Designing a minibinder against a manganese transport regulator

The target is a manganese transport regulator from Bacillota, or possibly one domain of it. The binding site lies toward the C-terminal end, where helices and connecting loops present hydrophobic side chains alongside polar and charged ones.

Target sequence: MEKKKGFYTLKGYQKGEPESMTASMEDYLEMICRLLLSEEVVRVSQLALMLHVQPSSASKMVKNLKDDGYLLSERYGYIRLTDKGKHAGDYLLFRHDILNRFLCLINQSEDELEQVEKIEHFINKETVYNIEKFLEQHEK

Starting sequence of the 93-residue binder: GRRRAFRRRVRRYLLLFRIARPFFNYFMAQLARALRAALAELRRTPDPASRAAIRAEIRRYRRAMRYLPRSYFRSQRRLARKLLREIRRYRRQ

Modelled complex:
């Protein structure tokens, strides 16, 4: 039985879903997607800086994401998203936005980013889409 | 009119109070499930590097479980204060 180091899954409530990513993997993919919104390329060293981790940790996570089909490695340390990586990353950015807007609404606050960071990894897609629907009806 | 607008704002605050608790409970339940799963995985994992990664996730979950109740009650007090300010403002006019 081959297990990825530092990887475990909360499979009890996400069976049948294609995305069996750890919270750490999601943080990396989300950061890569955010950086690509304003940058042409993303480097492993840049990820380490932005995520406040050791370069060796970032390299290992990039390899894990590549092995799982989310990333392509380019020469000289550049990182690109596969189609799978793009679709997953787009969802992660969407989830982050939906949860922040929802928490700001129900708490009547201007910013809930800290709370979003603590909970977002554990909210399933169905719940996120139901929250989106709620926002369409009540955010006005 | 003025009264209708006020009543609409009050109903909105009451809705926010009503929905906040079920979502807080749901978030706490998801964190508790994640923590239990991580603890079970730690018991089955002999590799030192893998154990360290699982312990890091456990610390993350425990920090979140301490943070969320404090955030929730602080927000409930903020909502109450905002509603009271709306009521006082309406009465002064």
């Amino acid at each position: 039985m081959e297990k990825k180091k530092g990887f475990y899954t909360l499979k009890g409530y996400q069976k049948g879903e294609p995305e069996s990513m750890t919270a750490s993997m999601e943080d990396y993919l989300e950061m890569i997607c955010r950086l690509l919104l304003s940058e042409e390329v993303v480097r492993v060293s840049q990820l380490a800086l932005m995520l406040h981790v050791q370069p060796s940790s970032a390299s290992k996570m990039v390899k894990n994401l590549k092995d799982d089909g989310y990333l392509l490695s380019e020469r000289y340390g550049y990182i690109r998203l596969t189609d799978k990586g793009k679709h997953a990353g787009d969802y992660l950015l969407f989830r982050h936005d939906i949860l922040n807007r929802f928490l700001c609404l129900i708490n009547q606050s201007e910013d809930e980013l800290e709370q979003v960071e603590k909970i977002e990894h554990f909210i399933n897609k169905e719940t996120v889409y139901n929250i989106e629907k709620f926002l369409e009806q009540h955010e006005k | 009119g003025r009264r209708r607008a006020f009543r609409r704002r009050v109903r909105r605050y009451l809705l926010l109070f009503r929905i906040a608790r079920p979502f807080f409970n749901y978030f706490m339940a998801q964190l508790a499930r994640a923590l239990r799963a991580a603890l079970a995985e730690l018991r089955r994992t002999p590799d030192p590097a893998s154990r360290a990664a699982i312990r890091a996730e456990i610390r993350r979950y425990r920090r979140a479980m301490r943070y969320l109740p404090r955030s929730y009650f602080r927000s409930q007090r903020r909502l109450a204060r905002k509603l009271l300010r709306e009521i006082r403002r309406y009465r002064r006019q």

The binder's first helix lies against target residues including Phe102, Ile106, Ile119, Phe122, Ile123 and Phe134. Its second helix meets a more polar stretch that includes Asn107, Gln108, Gln115 and Lys118. All structures and outcomes here come from computation, with no affinity measured. Each trial mutates the best design so far, called the template.

What happens with Ile19Lys in the binder's first helix? The mutation is predicted to be strongly deleterious. Ile19 rests against target Ile106 and Phe134, whereas the lysine variant cannot be placed reliably on the target. The likely cause is the cost of burying a charge among hydrophobic side chains. The template keeps isoleucine.

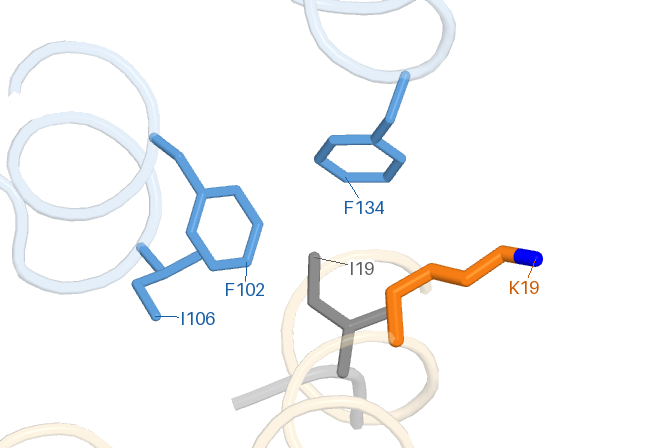
Ile19Lys is shown with the old side chain in gray, the new one in orange, and target Phe102, Ile106 and Phe134 in blue. In every panel, a dashed line is a polar contact in that particular model; the text goes by what most predictions agree on, which may be fewer bonds.

How do Leu31Ile in the first helix and Tyr67Trp in the second fare together? They are predicted to be neutral and are not kept. Isoleucine meets target Phe122 as leucine does, while tryptophan retains tyrosine's contacts with target Glu114 and Lys118 but loses Gln115. Both seem similar enough to do much the same job.

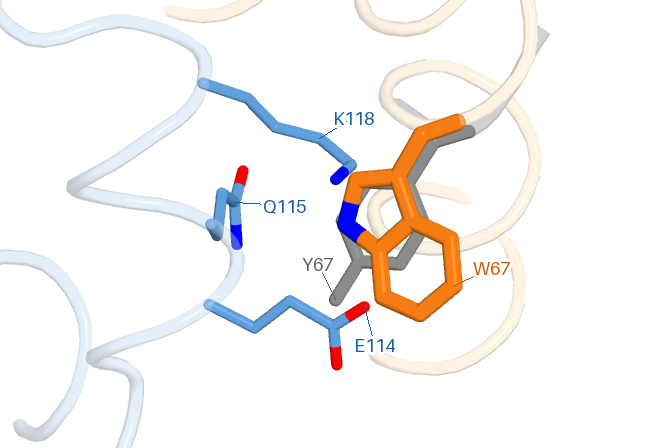
Tyr67Trp appears beside target Glu114, Gln115 and Lys118.

What about Glu57Arg with Arg78Gln, both in the second helix? This pair is expected to hurt badly, so the template stands. Glu57 hydrogen-bonds to target Ser24 and Arg78 to the backbone of target Asn107, but the variant has no dependable bound structure. The charge reversal, the shorter neutral glutamine or both could be responsible.

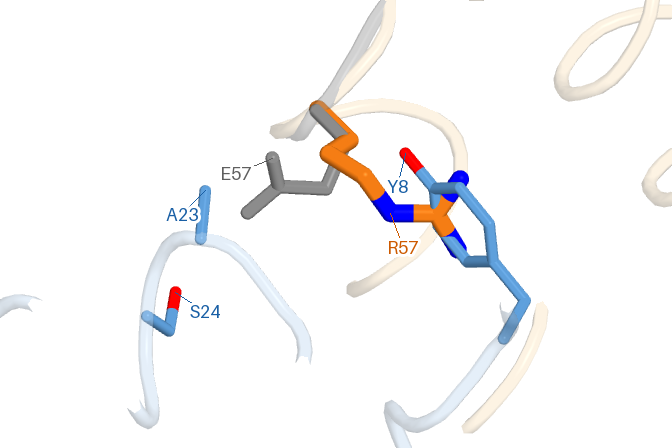
Glu57Arg is laid onto the template's pose near target Tyr8, Ala23 and Ser24.

What does Phe27Leu do in the first helix? It is predicted to be beneficial, and the variant becomes the template. Leucine keeps the contacts with target Ile119 and Ile123. One turn away, binder Phe23 gains target Leu103, Ile119 and Ile123 while giving up Ile131. Removing the ring may let this neighbor settle into the hydrophobic patch.

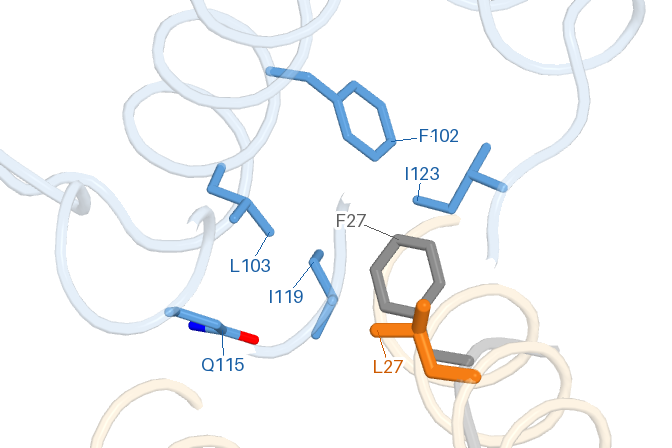
Phe27Leu is drawn with target Phe102, Leu103, Gln115, Ile119 and Ile123.

How does the design respond to Ala34Ser and Lys82Val, one in each helix? The combination is predicted to be deleterious and is dropped. Ala34 only grazes target Phe122, and serine grazes target Leu10 instead. Lys82 lies against target Gln108, a contact that valine lacks, and binder Leu16 also leaves Gln108. Looser packing there may matter, though neither mutation is tested alone.

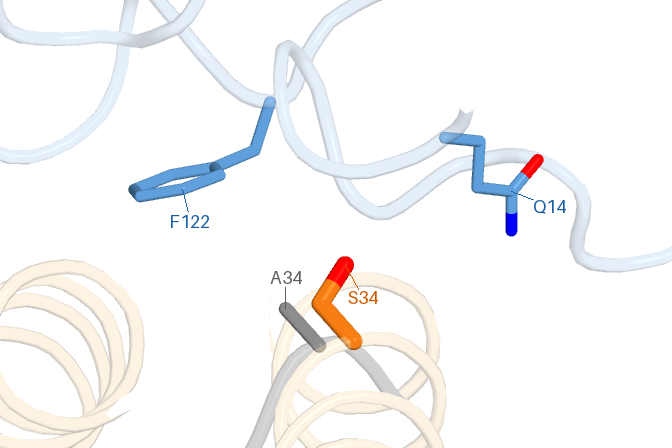
Ala34Ser appears with target Gln14 and Phe122.

What follows from Leu27Glu together with Leu79Ala in the second helix? The predicted effect is neutral, leaving the template unchanged. Glutamate loses target Ile123 but still touches Ile119 and adds a hydrogen bond to Gln115, which may offset the lost packing. Alanine, like the leucine it replaces, contacts target Gln108.

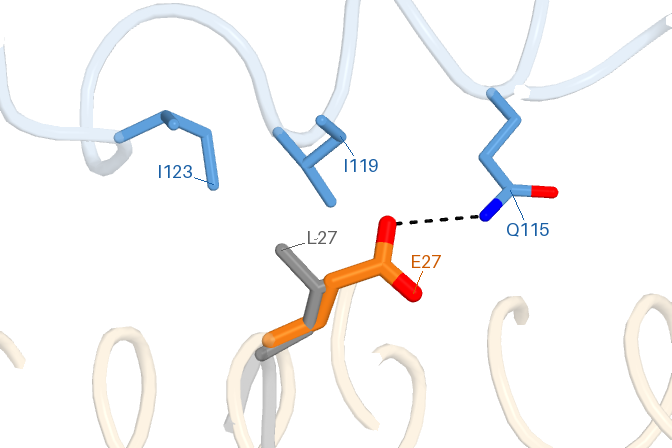
Leu27Glu is shown among target Gln115, Ile119 and Ile123.

What is the effect of Ile19Val with Leu31Phe in the first helix? They are expected to help, and both enter the template. Valine preserves contacts with target Phe102 and Phe134, while phenylalanine reaches target Ile119 as well as Phe122. Binder Tyr26 also gains a hydrogen bond to the backbone of target Asn124. The pair may fit the hydrophobic surface better, but the credit cannot be divided.

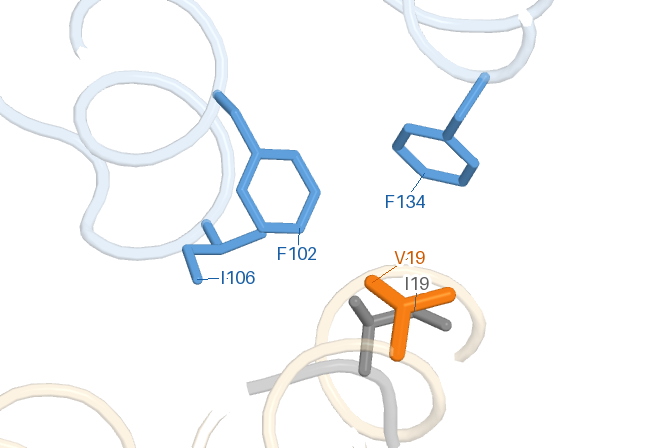
Ile19Val is drawn beside target Phe102, Ile106 and Phe134.

How does Gln30Tyr in the first helix fare? It is predicted to be highly deleterious, and glutamine stays. Gln30 hydrogen-bonds to the backbone of target Phe122, in a loop, whereas tyrosine merely lies against that residue. Binder Tyr26 also loses target Ile123. Packing by a rigid ring appears to be a poor substitute for the backbone bond.

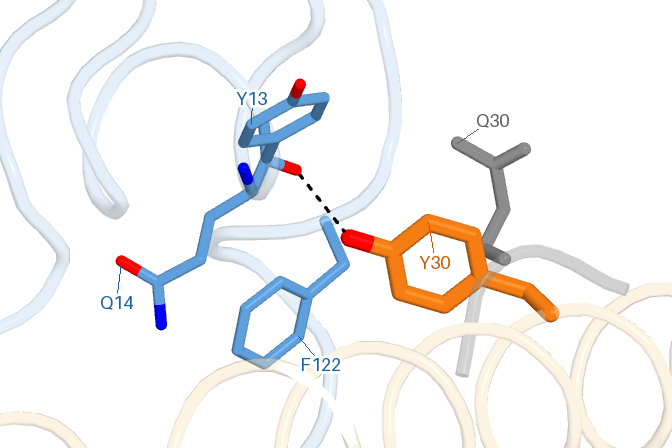
Gln30Tyr appears with target Tyr13, Gln14 and Phe122.

What comes of Arg78Met in the second helix? This mutation is expected to make little difference and is not adopted. In this template arginine only brushes target Asn107, Gln108 and Ser109, and methionine brushes the first two. There seems to be little to lose at this position.

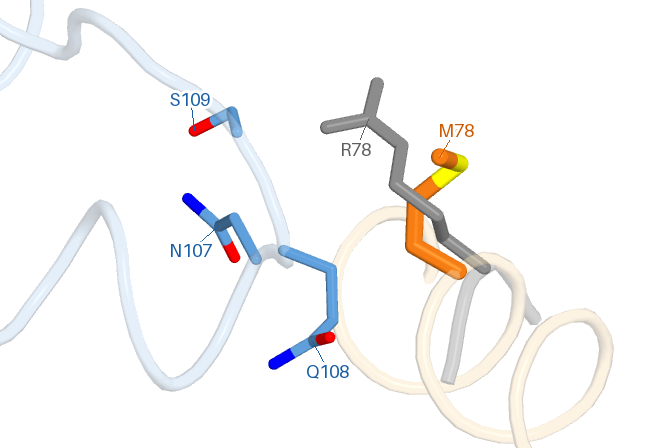
Arg78Met is shown near target Asn107, Gln108 and Ser109.

And Arg44Phe, farther along the first helix? It is predicted to be neutral, so the template is retained. Neither side chain makes lasting contact with the target, which probably explains why such different chemistry matters so little.

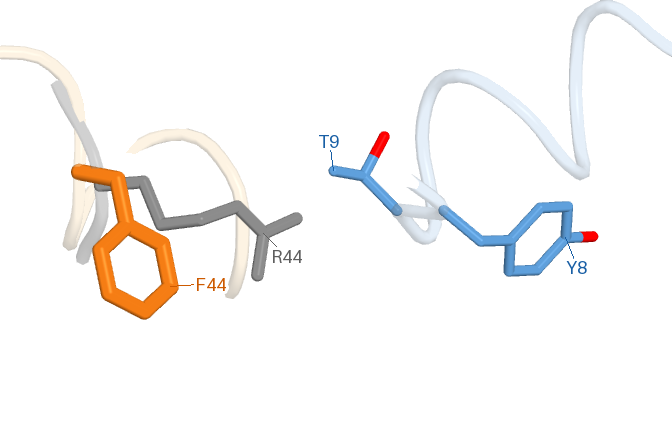
Arg44Phe is drawn with target Thr9 and Tyr8.

What happens when Phe31Trp accompanies Ser75Leu in the second helix? The two are expected to hurt severely and are discarded. Phe31 sits against target Ile119 and Phe122, and Ser75 hydrogen-bonds to target Asn107, but no reliable complex emerges for the variant. Both replacements add bulk and leucine lacks a hydroxyl, so crowding and a lost bond are each plausible.

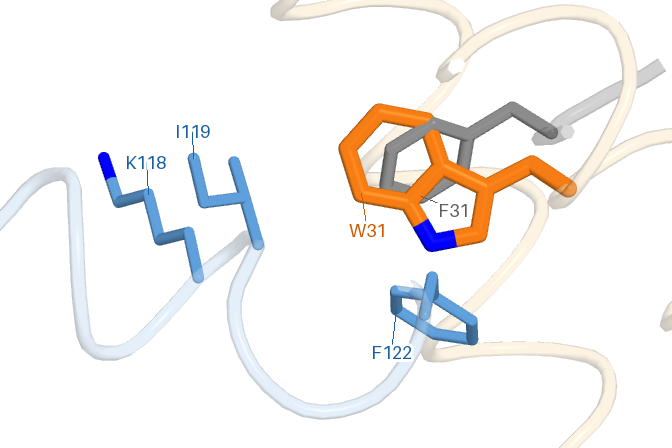
Phe31Trp appears beside target Lys118, Ile119 and Phe122.

How do Gln30Glu and Tyr67Val affect the design? Together they are predicted to be deleterious, and neither is kept. Glutamate loses the bond to the backbone of target Phe122, plausibly because a carboxylate cannot donate a hydrogen bond as an amide can. Valine also gives up tyrosine's light contacts with target Gln115 and Lys118, so either mutation could contribute.

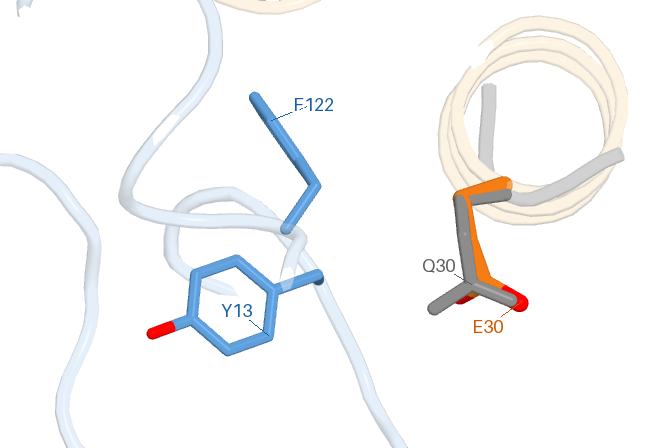
Gln30Glu is shown with target Tyr13 and Phe122.

What about Leu16Tyr in the first helix with Ala64Ile in the second? This pair is predicted to be beneficial and is carried forward. Leu16 contacts target Leu105 and Phe134, whereas tyrosine spans Leu105, Ile106 and Gln108. Isoleucine reaches target Lys118 where alanine has no stable partner, and binder Tyr67 now rests on target Glu114 and Lys118. The larger side chains may fill spare room, although the trial does not separate their effects.

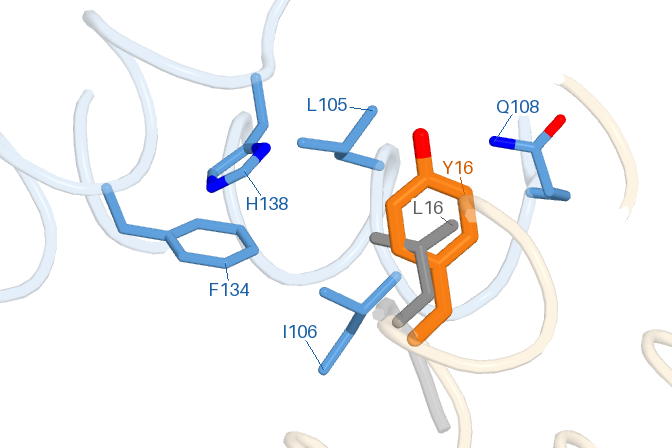
Leu16Tyr is drawn among target Leu105, Ile106, Gln108, Phe134 and His138.

What do Phe31Leu and the second-helix mutation Ser71Met do together? They are expected neither to help nor to hurt, and the template stays. Leucine keeps target Phe122 but loses Ile119, while methionine trades a hydrogen bond to target Gln115 for a glancing touch. New contacts may compensate: binder Leu68 reaches target Ile119, and binder Tyr26 hydrogen-bonds to target Thr127.

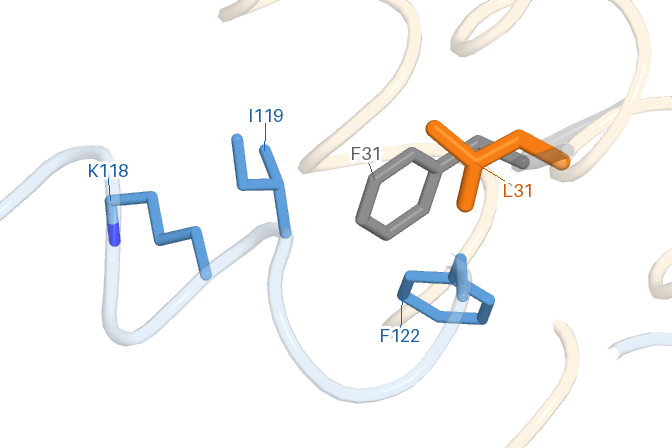
Phe31Leu appears with target Lys118, Ile119 and Phe122.

What is the effect of Tyr26Arg in the first helix? It is predicted to be strongly deleterious, so tyrosine remains. Tyr26 lies against target Ile123 and Thr127 and hydrogen-bonds to both the backbone and side chain of Asn124. With arginine, the binder's placement becomes uncertain. A flexible, charged side chain probably cannot reproduce this combination of ring packing and polar bonding.

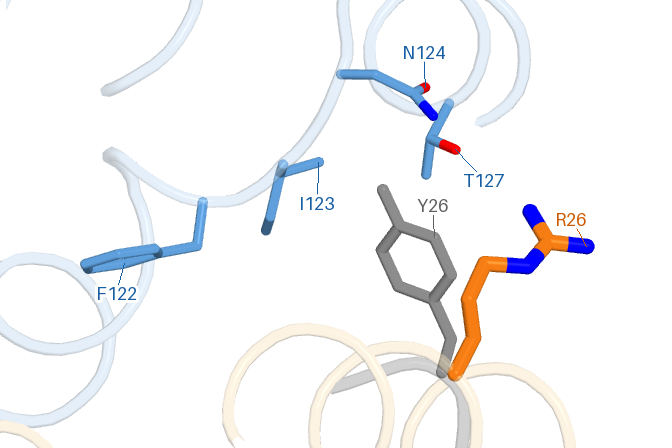
Tyr26Arg is laid onto the template's pose beside target Phe122, Ile123, Asn124 and Thr127.

How does the design respond to Gln30Arg? The prediction is neutral, and the template keeps glutamine. Arginine preserves the hydrogen bond to the backbone of target Phe122. Taken with the tyrosine and glutamate variants, this suggests that the position needs a flexible hydrogen-bond donor.

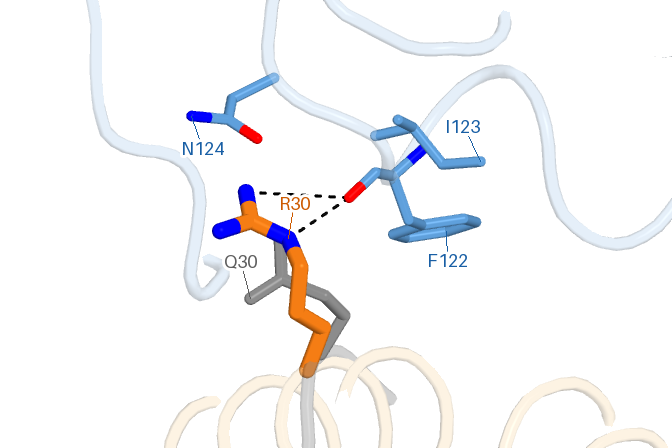
Gln30Arg is shown near target Phe122, Ile123 and Asn124.

What follows from Leu15Met with Tyr26Gln, both in the first helix? They are expected to hurt greatly and are not adopted. Leu15 contacts target Phe134 and His138, and Tyr26 engages target Ile123, Asn124 and Thr127, but the variant yields no trustworthy arrangement. Loss of the tyrosine is a reasonable suspect given the arginine result, though methionine may also contribute.

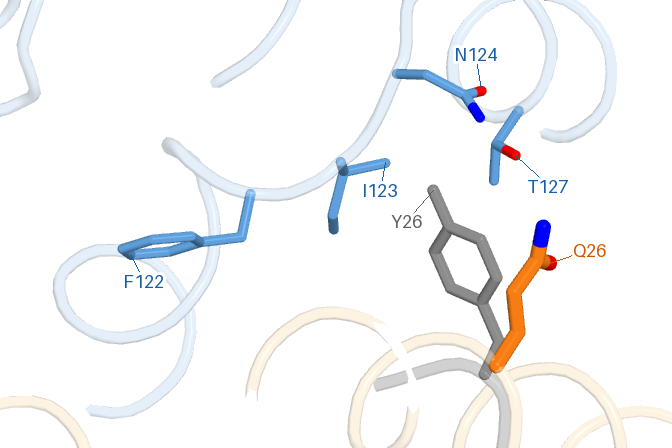
Tyr26Gln is laid onto the template's pose with target Phe122, Ile123, Asn124 and Thr127.

The best design overall carries Leu16Tyr, Ile19Val, Phe27Leu, Leu31Phe and Ala64Ile. It is predicted to be far better than the start, and its interface is modelled with confidence.

Final sequence: GRRRAFRRRVRRYLLYFRVARPFFNYLMAQFARALRAALAELRRTPDPASRAAIRAEIRRYRRIMRYLPRSYFRSQRRLARKLLREIRRYRRQ

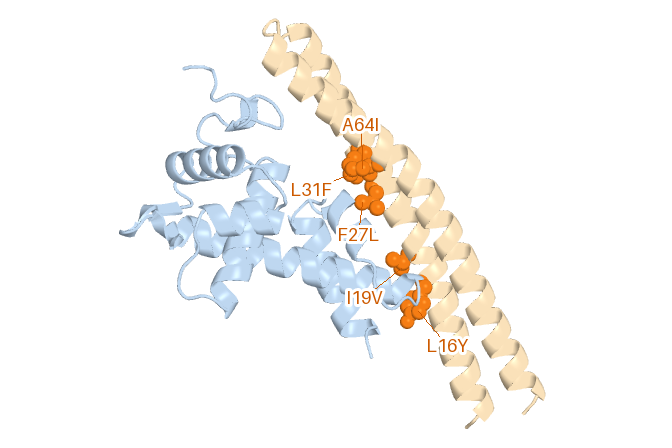
The final complex shows the target in pale blue and the binder in pale orange, with side chains that differ from the start as orange spheres.

The predictions favor a largely hydrophobic face along the binder's first helix. Leu15, Tyr16 and Val19 cover the region around target Leu105, Ile106 and Phe134, while binder Phe23, Leu27 and Phe31 cover target Phe102, Leu103, Ile119, Phe122 and Ile123. An aliphatic side chain suits position 19, and leucine is preferred to phenylalanine at 27, where glutamate is also tolerated in a paired trial. Against the target loop from Phe122 to Asn124, the favored binder residues are tyrosine at 26 and a flexible donor, glutamine or arginine, at 30.

On the second helix, the best model has Ile64 and Tyr67 against target Lys118, with small polar serines at 71 and 75 meeting target Gln115 and Asn107. Binder positions 44 and 78 tolerate the single mutations tried. The predictions argue most clearly against lysine at 19, replacing the tyrosine at 26, and tyrosine at 30. They also disfavor Phe31Trp with Ser75Leu, Glu57Arg with Arg78Gln, Ala34Ser with Lys82Val, and Gln30Glu with Tyr67Val, though that evidence applies only to the pairs.